# Replacements on a minibinder for an AMMECR1 domain-containing protein

The target is an AMMECR1 domain-containing protein from Pseudomonadota, and the binder is a 70-residue minibinder. Every structure here is a computer model of the two chains together, and every binding outcome is a prediction from such models, not a measurement.

Target sequence: MTTELGKTLLAIARATIADALGNPARADESAPCLHAPGASFVTLTQQGELRGCIGTLEAHRPLLSDIKSNALAAAFRDPRFEPLQHSELGITEVEVSLLSPIQPIDFAGETDALAALRPGMDGVVLEYRHYRSTFLPQVWEQLPEPGLFMAHLKRKAGLPENFWAEDLRLSRYSVSKWRESAL

Starting binder sequence: MFNRREFERFLRRLKRSRRQYRALKRIRRAFKSRRAFREFLYFLYYFYKYRGRLPTPEELDKLYQGYRFI

Predicted structure:
């Protein structure tokens, strides 16, 4: 199930980049889930070091289109790096991350909201009026205590660290990852 | 309690670290404003504060990836 999906997504990402570099390549694009809305990240590494990473938080296009767009952006349009060169293909590893749908967290007040968070698992979206922020799940490694995690999430949104209001909304998502070297 | 002097000391240590500073300069290019980047530096300072060391370049990239989305 998840291993086969991972192989499919990795192959599409690699084929898209290779094709753009002048090495025509195709991957199997027939899986039904590719035509449903999806949000993904494509991460490129070389010898364990980051080479590019671009992704989508909220699904707004078919997963197939999202993977292809993010693969090209990670390879050629990540502002942290120069565009990927053909000679780098052989030393570049692909990783794909698939985000679950963002779902509201139900809670009654701040104490309940903090207790509802799942450190190490949840990506969290905070929304209050025009204020919005999110942290991907890996931020829990730095900020494992829910109160501190929320304080930083509020600050990132532009709110006071101790801010709370009854119409503040929280949502969560999860991330599944596959790397070529792990398959 | 936030300590401005301690934060400035963290920034000086970060600037002296060859590998971390190079990674951070790449990350800076992804921010649209000096203010947004400064907020990210405050976020990184809490790594330093709680771990007692600078993040590695790999940790910097991972923290940035977790932080970057609105």
């Amino acid at each position: 199930m998840t291993t086969e999906l991972g192989k499919t997504l990795l192959a599409i990402a690699r084929a898209t980049i290779a094709d753009a570099l002048g090495n025509p390549a195709r991957a199997d694009e027939s899986a039904p889930c590719l035509h449903a809305p999806g949000a993904s990240f494509v991460t490129l590494t070389q010898q364990g070091e980051l080479r590019g990473c671009i992704g989508t938080l909220e699904a707004h296009r078919p997963l197939l289109s999202d993977i292809k767009s993010n693969a090209l952006a990670a390879a050629f349009r990540d502002p942290r790096f120069e565009p990927l060169q053909h000679s780098e293909l052989g030393i570049t590893e692909v990783e794909v991350s698939l985000l679950s749908p963002i779902q509201p967290i139900d809670f009654a007040g701040e104490t309940d909201a903090l207790a509802a968070l799942r450190p190490g698992m949840d990506g969290v979206v905070l929304e209050y009026r025009h204020y919005r922020s999110t942290f991907l799940p890996q931020v829990w490694e730095q900020l494992p205590e829910p109160g501190l995690f929320m304080a930083h999430l509020k600050r990132k949104a532009g709110l006071p660290e101790n801010f709370w209001a009854e119409d503040l909304r929280l949502s969560r998502y999860s991330v599944s990852k596959w790397r070529e070297s792990a398959l | 309690m936030f300590n401005r002097r301690e934060f400035e000391r963290f920034l000086r240590r970060l600037k002296r670290s060859r590998r971390q500073y190079r990674a951070l300069k790449r990350i800076r290019r992804a921010f649209k404003s000096r203010r947004a980047f400064r907020e990210f530096l405050y976020f990184l300072y809490y790594f330093y504060k709680y771990r007692g060391r600078l993040p590695t370049p790999e940790e910097l990239d991972k923290l940035y990836q977790g932080y970057r989305f609105i």

The site on the target mixes greasy and charged surface. Phe41, Leu50, Cys53, Phe135, Val139, Leu143 and Leu148 offer hydrophobic contact, while Arg80, Glu141, Arg155 and Lys156 bring charge. The starting binder meets this surface mainly with helices 3 and 4 and its C-terminal tail, and helix 2 reaches the target's Pro79, Arg80 and Phe81. Each step below tests one or two replacements on the running best, which at first is the starting design.

## Step 1: Phe43 to Trp with Gln65 to Ser

Pick the right word for the predicted binding of the variant with Phe43 to Trp and Gln65 to Ser: stronger or weaker? In helix 3, Phe43 packs on the target's Phe135, Val139, Gln142 and Leu143. In helix 4, Gln65 packs on the target's Cys53.

Result: Weaker, by a large margin in the prediction, so the running best is unchanged. The model settles on no reliable placement for the variant, leaving no new contacts to compare. Trp may be too bulky where Phe43 already meets four residues, but the two replacements cannot be separated.

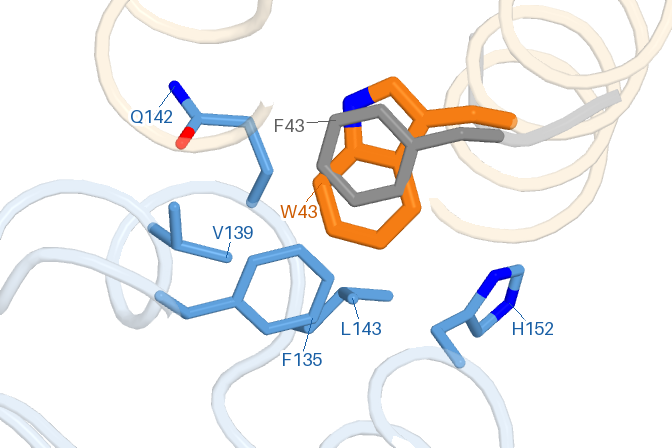
Binder Phe43 (gray) to Trp (orange), with the target's Phe135, Val139, Gln142, Leu143 and His152 in blue. Each close-up shows one of several predicted models, with close polar atoms joined by dashes; a bond that most other predictions lack is treated as absent in the text.

## Step 2: Tyr42 to Phe

Is replacing Tyr42 with Phe likely to hurt the interaction with the target? Tyr42, in helix 3, packs on the target's Arg155, and its hydroxyl has no listed partner.

Result: No, the predicted interaction stays about the same, and the running best is kept. Phe42 packs on the target's His152 and Arg155. The aromatic ring probably does most of the work here, since removing the hydroxyl costs little.

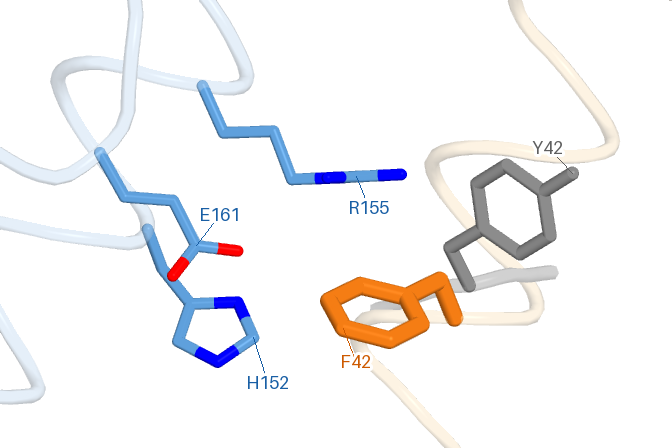
Binder Tyr42 to Phe, with the target's His152, Arg155 and Glu161.

## Step 3: Tyr46 to Gly with Ile70 to Phe

Suppose Tyr46 to Gly and Ile70 to Phe were present. Would this binder be predicted to become a poorer binder of the target? Tyr46, in helix 3, packs on the target's His152. Ile70, the last residue of the tail, only grazes the target's Leu57, Arg132, Ser133 and Thr134.

Result: No, a better one is predicted, and this variant becomes the running best. Gly46 keeps only marginal contact, but Phe70 packs on the target's Leu57, Glu58, Val125, Arg132, Ser133 and Thr134. Elsewhere, Tyr42 gains a hydrogen bond to the target's Glu161. The larger, aromatic Phe70 plausibly helps by covering more surface, though the pair was tested only together.

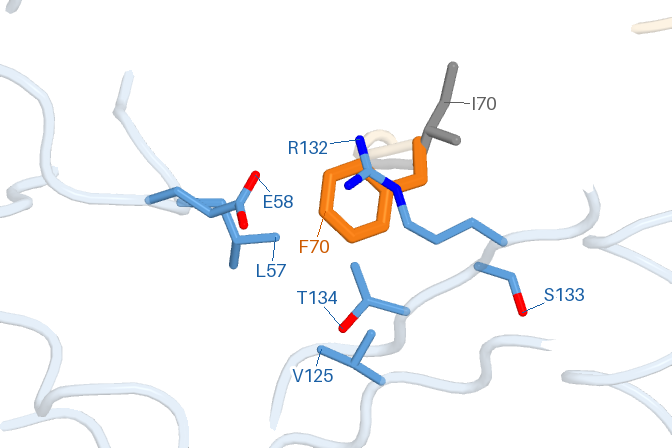
Binder Ile70 to Phe, with the target's Leu57, Glu58, Val125, Arg132, Ser133 and Thr134.

## Step 4: Glu59 to Arg with Tyr67 to Leu

How would Glu59 to Arg and Tyr67 to Leu change the predicted interaction with the target? Both sit in helix 4. Glu59 has only slight contact with the target's Gln142. Tyr67 packs on the target's Phe135 and Lys156, and its backbone hydrogen-bonds to Lys156.

Result: They would weaken it, according to the prediction, and the running best stays. Arg59 still has only slight contact. Leu67 keeps Phe135 and the backbone bond but no longer packs on Lys156, and Tyr42 loses its contacts with the target's His152, Arg155 and Glu161. Losing the broad ring at 67 is a likely contributor, not an isolated cause.

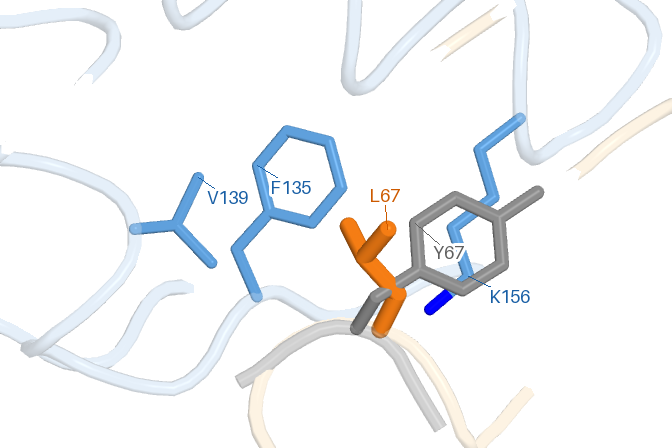
Binder Tyr67 to Leu, with the target's Phe135, Val139 and Lys156.

## Step 5: Gln65 to Arg

How is the predicted thermodynamic favourability of binding affected by Gln65 to Arg? Gln65 is neutral and packs on the target's Cys53.

Result: It goes down in the prediction, and the running best is retained. Arg65 still packs on Cys53, and the binder's Arg29 and Lys62 even gain packing on the target's Arg80 and Gln138. The contacts therefore do not explain the loss. Added positive charge in the neighborhood of the target's Arg80 is one possible cause.

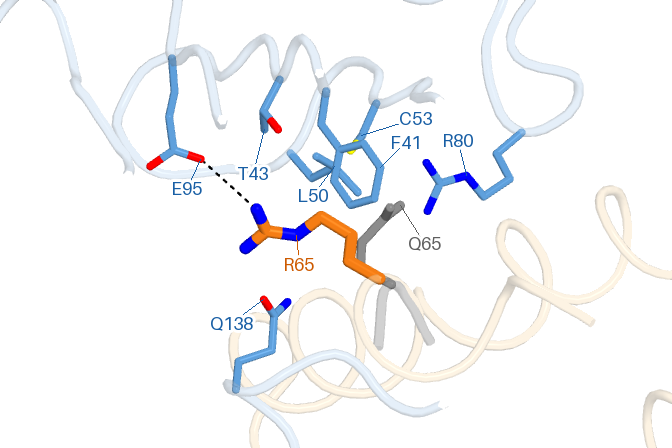
Binder Gln65 to Arg, with the target's Phe41, Thr43, Leu50, Cys53, Arg80, Glu95 and Gln138.

## Step 6: Lys62 to Ser with Gln65 to Glu

Pick the right word for the predicted binding of the variant with Lys62 to Ser and Gln65 to Glu: stronger or weaker? Lys62 forms a salt bridge with the target's Glu141, and its backbone hydrogen-bonds to the target's Gln138. Gln65 packs on the target's Cys53.

Result: Stronger, as predicted, and this variant becomes the running best. Ser62 gives up the salt bridge and only brushes Gln138. Glu65 keeps Cys53 and gains a salt bridge with the target's Arg80, while the side chain of Arg68 now hydrogen-bonds to the backbone of Cys53. Opposite charges at 65 and Arg80 probably help, but the share of each replacement is unknown.

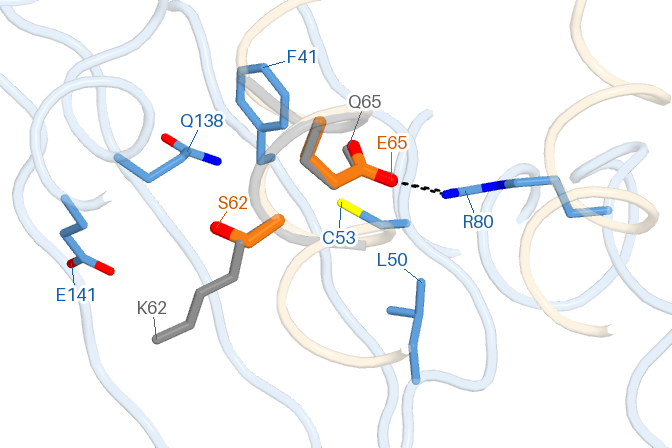
Binder Lys62 to Ser and Gln65 to Glu, with the target's Phe41, Leu50, Cys53, Arg80, Gln138 and Glu141.

## Step 7: Arg26 to Met with Phe69 to Gln

Are Arg26 to Met and Phe69 to Gln likely to hurt the predicted interaction with the target? Arg26, in helix 2, packs on the target's Arg80 and Phe81. Phe69, in the tail, packs on the target's Phe41, Gly55, Leu57 and Leu136, and its backbone hydrogen-bonds to Lys156.

Result: Yes, they likely hurt it, so the running best does not change. Met26 keeps both contacts. Gln69 keeps Phe41, Leu136 and the backbone bond but loses Gly55 and Leu57, and Phe70 loses its backbone bonds to the target's Thr134 and Lys156. A polar side chain probably suits this greasy patch less well, though the test does not isolate it.

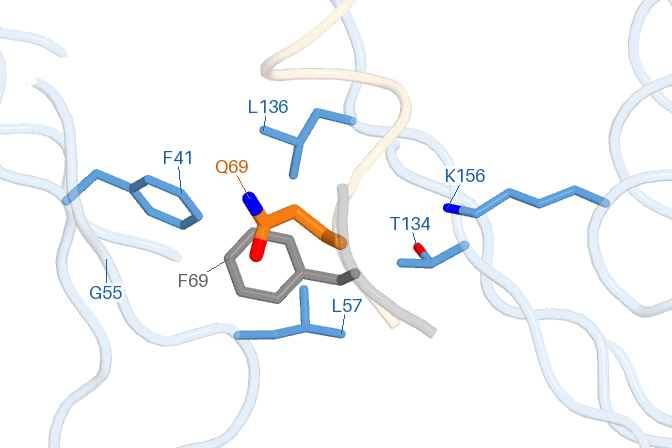
Binder Phe69 to Gln, with the target's Phe41, Gly55, Leu57, Thr134, Leu136 and Lys156.

## Step 8: Gly66 to Ser

Suppose Gly66 to Ser were present. Would this binder be predicted to become a poorer binder of the target? Gly66, in helix 4, has no side chain, and its backbone hydrogen-bonds to the backbone of the target's Leu136.

Result: Yes, a much poorer one is predicted, and the running best stands. Ser66 packs on Leu136, and its side chain replaces the backbone-to-backbone bond with one of its own. Meanwhile Tyr42, Phe43 and Tyr67 lose packing on the target's His152, Val139 and Phe135 respectively. Even a small side chain may take up room needed for the close backbone approach.

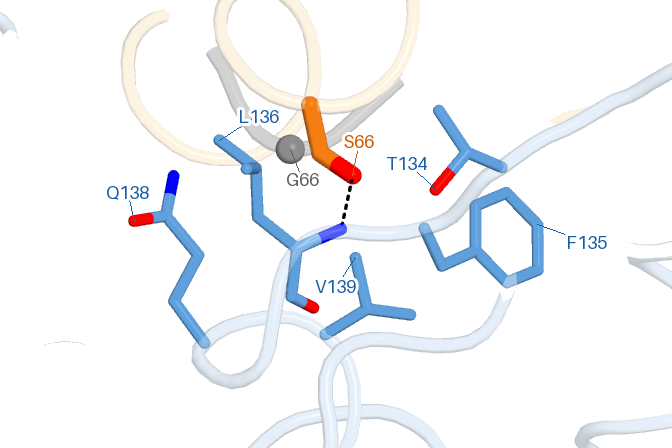
Binder Gly66 to Ser, with the target's Thr134, Phe135, Leu136, Gln138 and Val139.

## Step 9: Tyr50 to Phe with Glu65 to Leu

How would Tyr50 to Phe and Glu65 to Leu change the predicted interaction with the target? Tyr50, in helix 3, packs on the target's Pro144 and Leu148. Glu65 packs on the target's Cys53 and forms the salt bridge with Arg80.

Result: They would be expected to weaken it, and the running best is kept. Phe50 retains only Pro144. Leu65 still packs on Cys53 but, being uncharged, cannot pair with Arg80. That lost pairing is a reasonable suspect, but the change at 50 could contribute too.

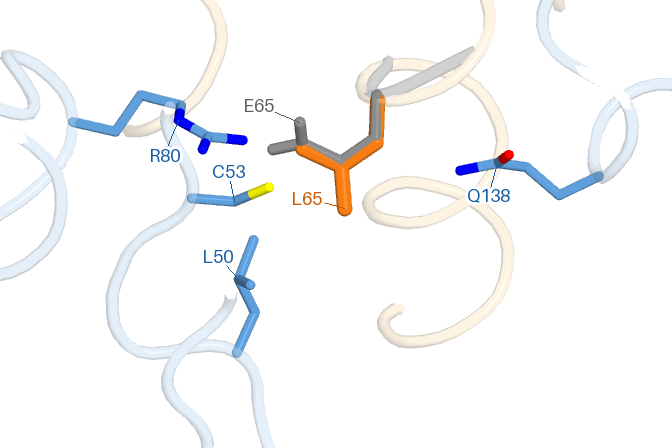
Binder Glu65 to Leu, with the target's Leu50, Cys53, Arg80 and Gln138.

## Step 10: Phe69 to Tyr

How is the predicted thermodynamic favourability of binding affected by Phe69 to Tyr? Phe69 packs on the target's Phe41, Gly55, Leu57 and Leu136, with a backbone hydrogen bond to Lys156.

Result: It is essentially unaffected in the prediction, and the running best remains. Tyr69 keeps Phe41, Gly55 and the backbone bond, and its side chain adds a hydrogen bond to the backbone of Gly55. It loses packing on Leu57 and Leu136. The gain and the loss may roughly cancel.

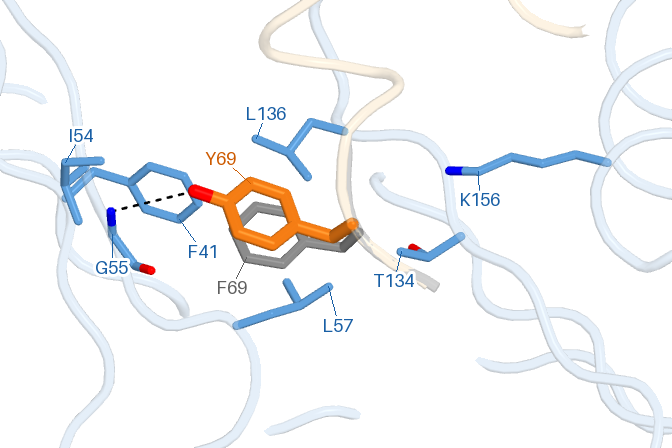
Binder Phe69 to Tyr, with the target's Phe41, Ile54, Gly55, Leu57, Thr134, Leu136 and Lys156.

## Step 11: Tyr50 to Val with Leu63 to Lys

Pick the right word for the predicted binding of the variant with Tyr50 to Val and Leu63 to Lys: stronger or weaker? Tyr50 packs on the target's Pro144 and Leu148, and Leu63, in helix 4, packs on the target's Gln142.

Result: Weaker, by a large predicted margin, so the running best is untouched. The variant has no dependable modeled placement, so its contacts cannot be read. Val is much smaller than Tyr and Lys brings a charge; either could matter, and nothing here separates them.

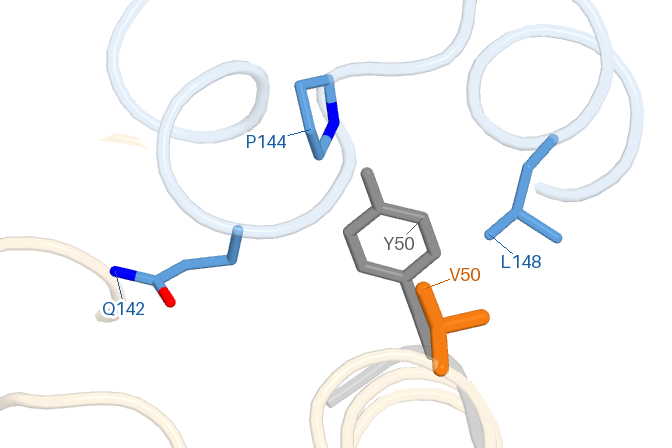
Binder Tyr50 to Val, laid onto the earlier design's pose, with the target's Gln142, Pro144 and Leu148.

## Step 12: Glu39 to Tyr with Phe43 to Ser

Are Glu39 to Tyr and Phe43 to Ser likely to hurt the predicted interaction with the target? Glu39, in helix 3, forms a salt bridge with the target's Arg155. Phe43 packs on the target's Phe135, Val139, Leu143 and His152.

Result: Yes, severely, by the prediction, and the running best carries on. Again the model finds no trustworthy placement. The pair removes both a negative charge facing Arg155 and a large hydrophobic ring, so either loss, or both, may be responsible.

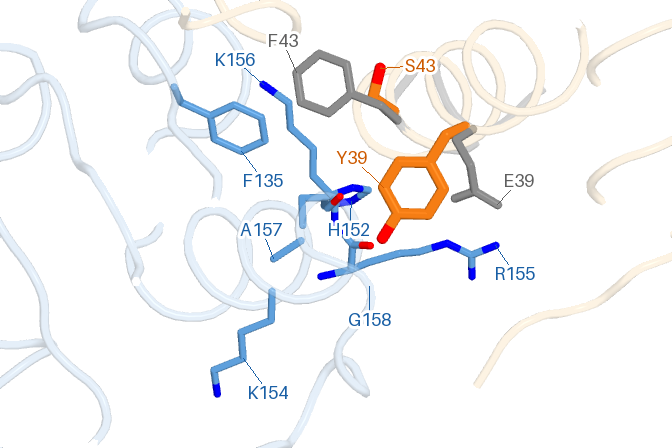
Binder Glu39 to Tyr and Phe43 to Ser, laid onto the earlier design's pose, with the target's Phe135, His152, Lys154, Arg155, Lys156, Ala157 and Gly158.

## Step 13: Glu39 to Ile with Phe70 to Gln

Suppose Glu39 to Ile and Phe70 to Gln were present. Would this binder be predicted to become a poorer binder of the target? Glu39 holds the salt bridge with Arg155. Phe70 packs on the target's Leu57, Glu58, Arg132, Ser133 and Thr134, with backbone hydrogen bonds to Thr134 and Lys156.

Result: Yes, a poorer one is predicted, and the running best stays in place. Ile39 has only faint contact with Arg155 and Lys156. Gln70 keeps just a backbone hydrogen bond, now to Arg132. Lost charge pairing and lost aromatic packing are both plausible causes.

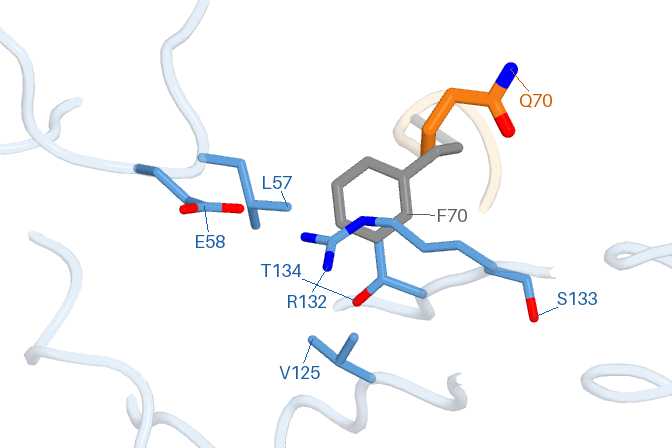
Binder Phe70 to Gln, with the target's Leu57, Glu58, Val125, Arg132, Ser133 and Thr134.

## Step 14: Phe70 to Tyr

How would Phe70 to Tyr change the predicted interaction with the target? Phe70 makes the packing and backbone contacts described in the previous step.

Result: It likely wouldn't change it, and the running best is retained. Tyr70 still packs on the target's Leu57, Arg132, Ser133 and Thr134, and its side chain hydrogen-bonds to Glu58. The two backbone bonds disappear. Keeping the aromatic ring probably preserves most of the value.

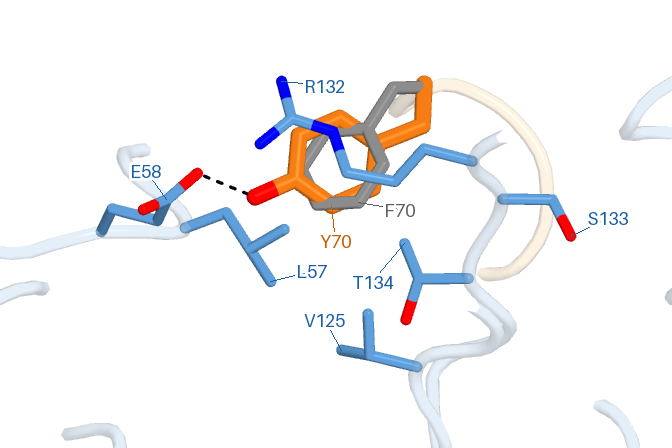
Binder Phe70 to Tyr, with the target's Leu57, Glu58, Val125, Arg132, Ser133 and Thr134.

## Step 15: Phe47 to Val

How is the predicted thermodynamic favourability of binding affected by Phe47 to Val? Phe47, in helix 3, packs on the target's Gln142.

Result: It goes up in the prediction, and this variant becomes the running best. Val47 packs on Gln142 and Leu143. Arg51 now packs on Gln142 and Glu59 hydrogen-bonds to it, although Phe70 loses its backbone bonds to Thr134 and Lys156. The smaller side chain may leave neighbors more room around Gln142.

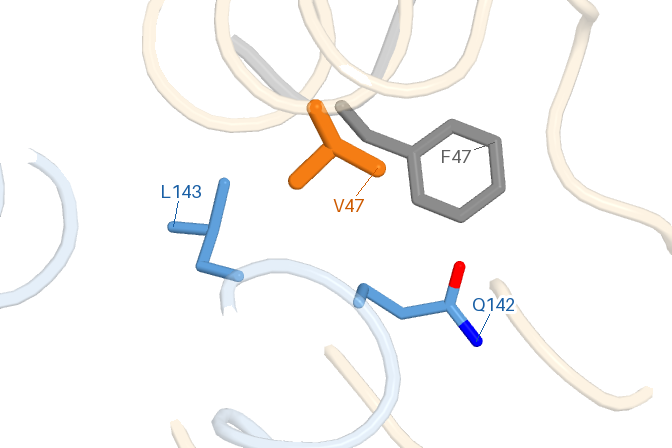
Binder Phe47 to Val, with the target's Gln142 and Leu143.

## Step 16: Leu63 to Tyr with Phe70 to Trp

Pick the right word for the predicted binding of the variant with Leu63 to Tyr and Phe70 to Trp: stronger or weaker? Leu63 packs on the target's Gln142. Phe70 packs on the target's Leu57, Val125, Arg132, Ser133 and Thr134.

Result: Weaker, by a large predicted margin, and the running best is unchanged. Tyr63 still packs on Gln142, and Trp70 keeps every old partner while adding Glu58. The contacts do not explain the drop. Both new side chains are bulkier, which may strain the fit, but neither is tested alone.

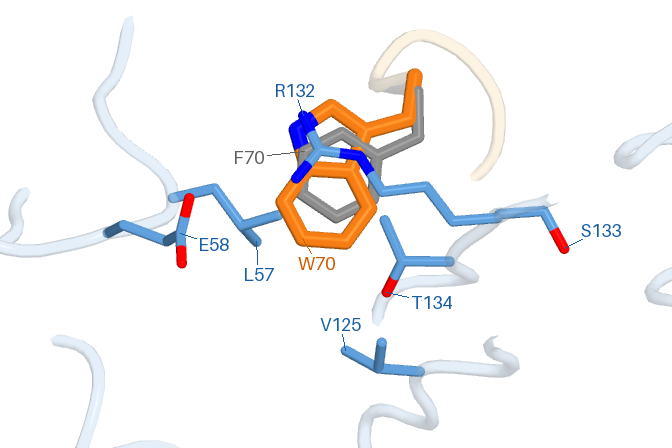
Binder Phe70 to Trp, with the target's Leu57, Glu58, Val125, Arg132, Ser133 and Thr134.

## The overall best

The overall best is the variant from Step 15. It carries Tyr46 to Gly, Phe47 to Val, Lys62 to Ser, Gln65 to Glu and Ile70 to Phe, and is predicted to bind far better than the starting design.

Final binder sequence: MFNRREFERFLRRLKRSRRQYRALKRIRRAFKSRRAFREFLYFLYGVYKYRGRLPTPEELDSLYEGYRFF

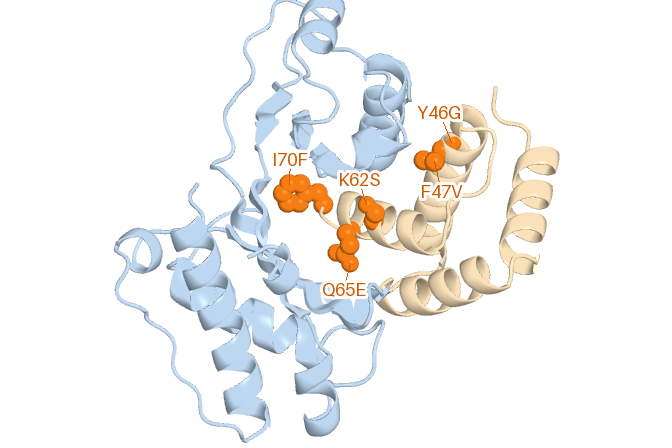
The whole final complex, with the target in pale blue, the binder in pale orange and the side chains that differ from the start as orange spheres.

## What this target wants from a binder

The predictions favor an aromatic tail. At 70, Phe and Tyr score alike, while Gln and Trp appear only in weaker pairs. At 69, Phe and Tyr are again interchangeable, and Gln comes with a loss. These rings cover the target's Phe41, Gly55 and Leu57, and the strand from Arg132 to Thr134.

In helix 4, position 65 favors negative charge near the target's Arg80: Arg alone is predicted to be worse, and Glu belongs to an improving pair. Gly66 should stay bare, since Ser alone is costly. Tyr67 is best kept as a broad ring against Phe135 and Lys156, though its test was paired.

In helix 3, the predictions favor keeping Glu39 opposite Arg155 and Phe43 in its hydrophobic pocket, with the doubt that every test of either was paired. Position 42 needs a ring but not necessarily a hydroxyl. Tyr50 seems worth keeping beside Pro144 and Leu148, again on paired evidence. Position 47 favors the smaller Val over Phe.

What to avoid, then, is positive charge at 65, any added side chain at 66, and polar replacements for the tail's aromatic rings. Extra contact is no guarantee either: Step 16 keeps its packing and is still predicted to bind far less well.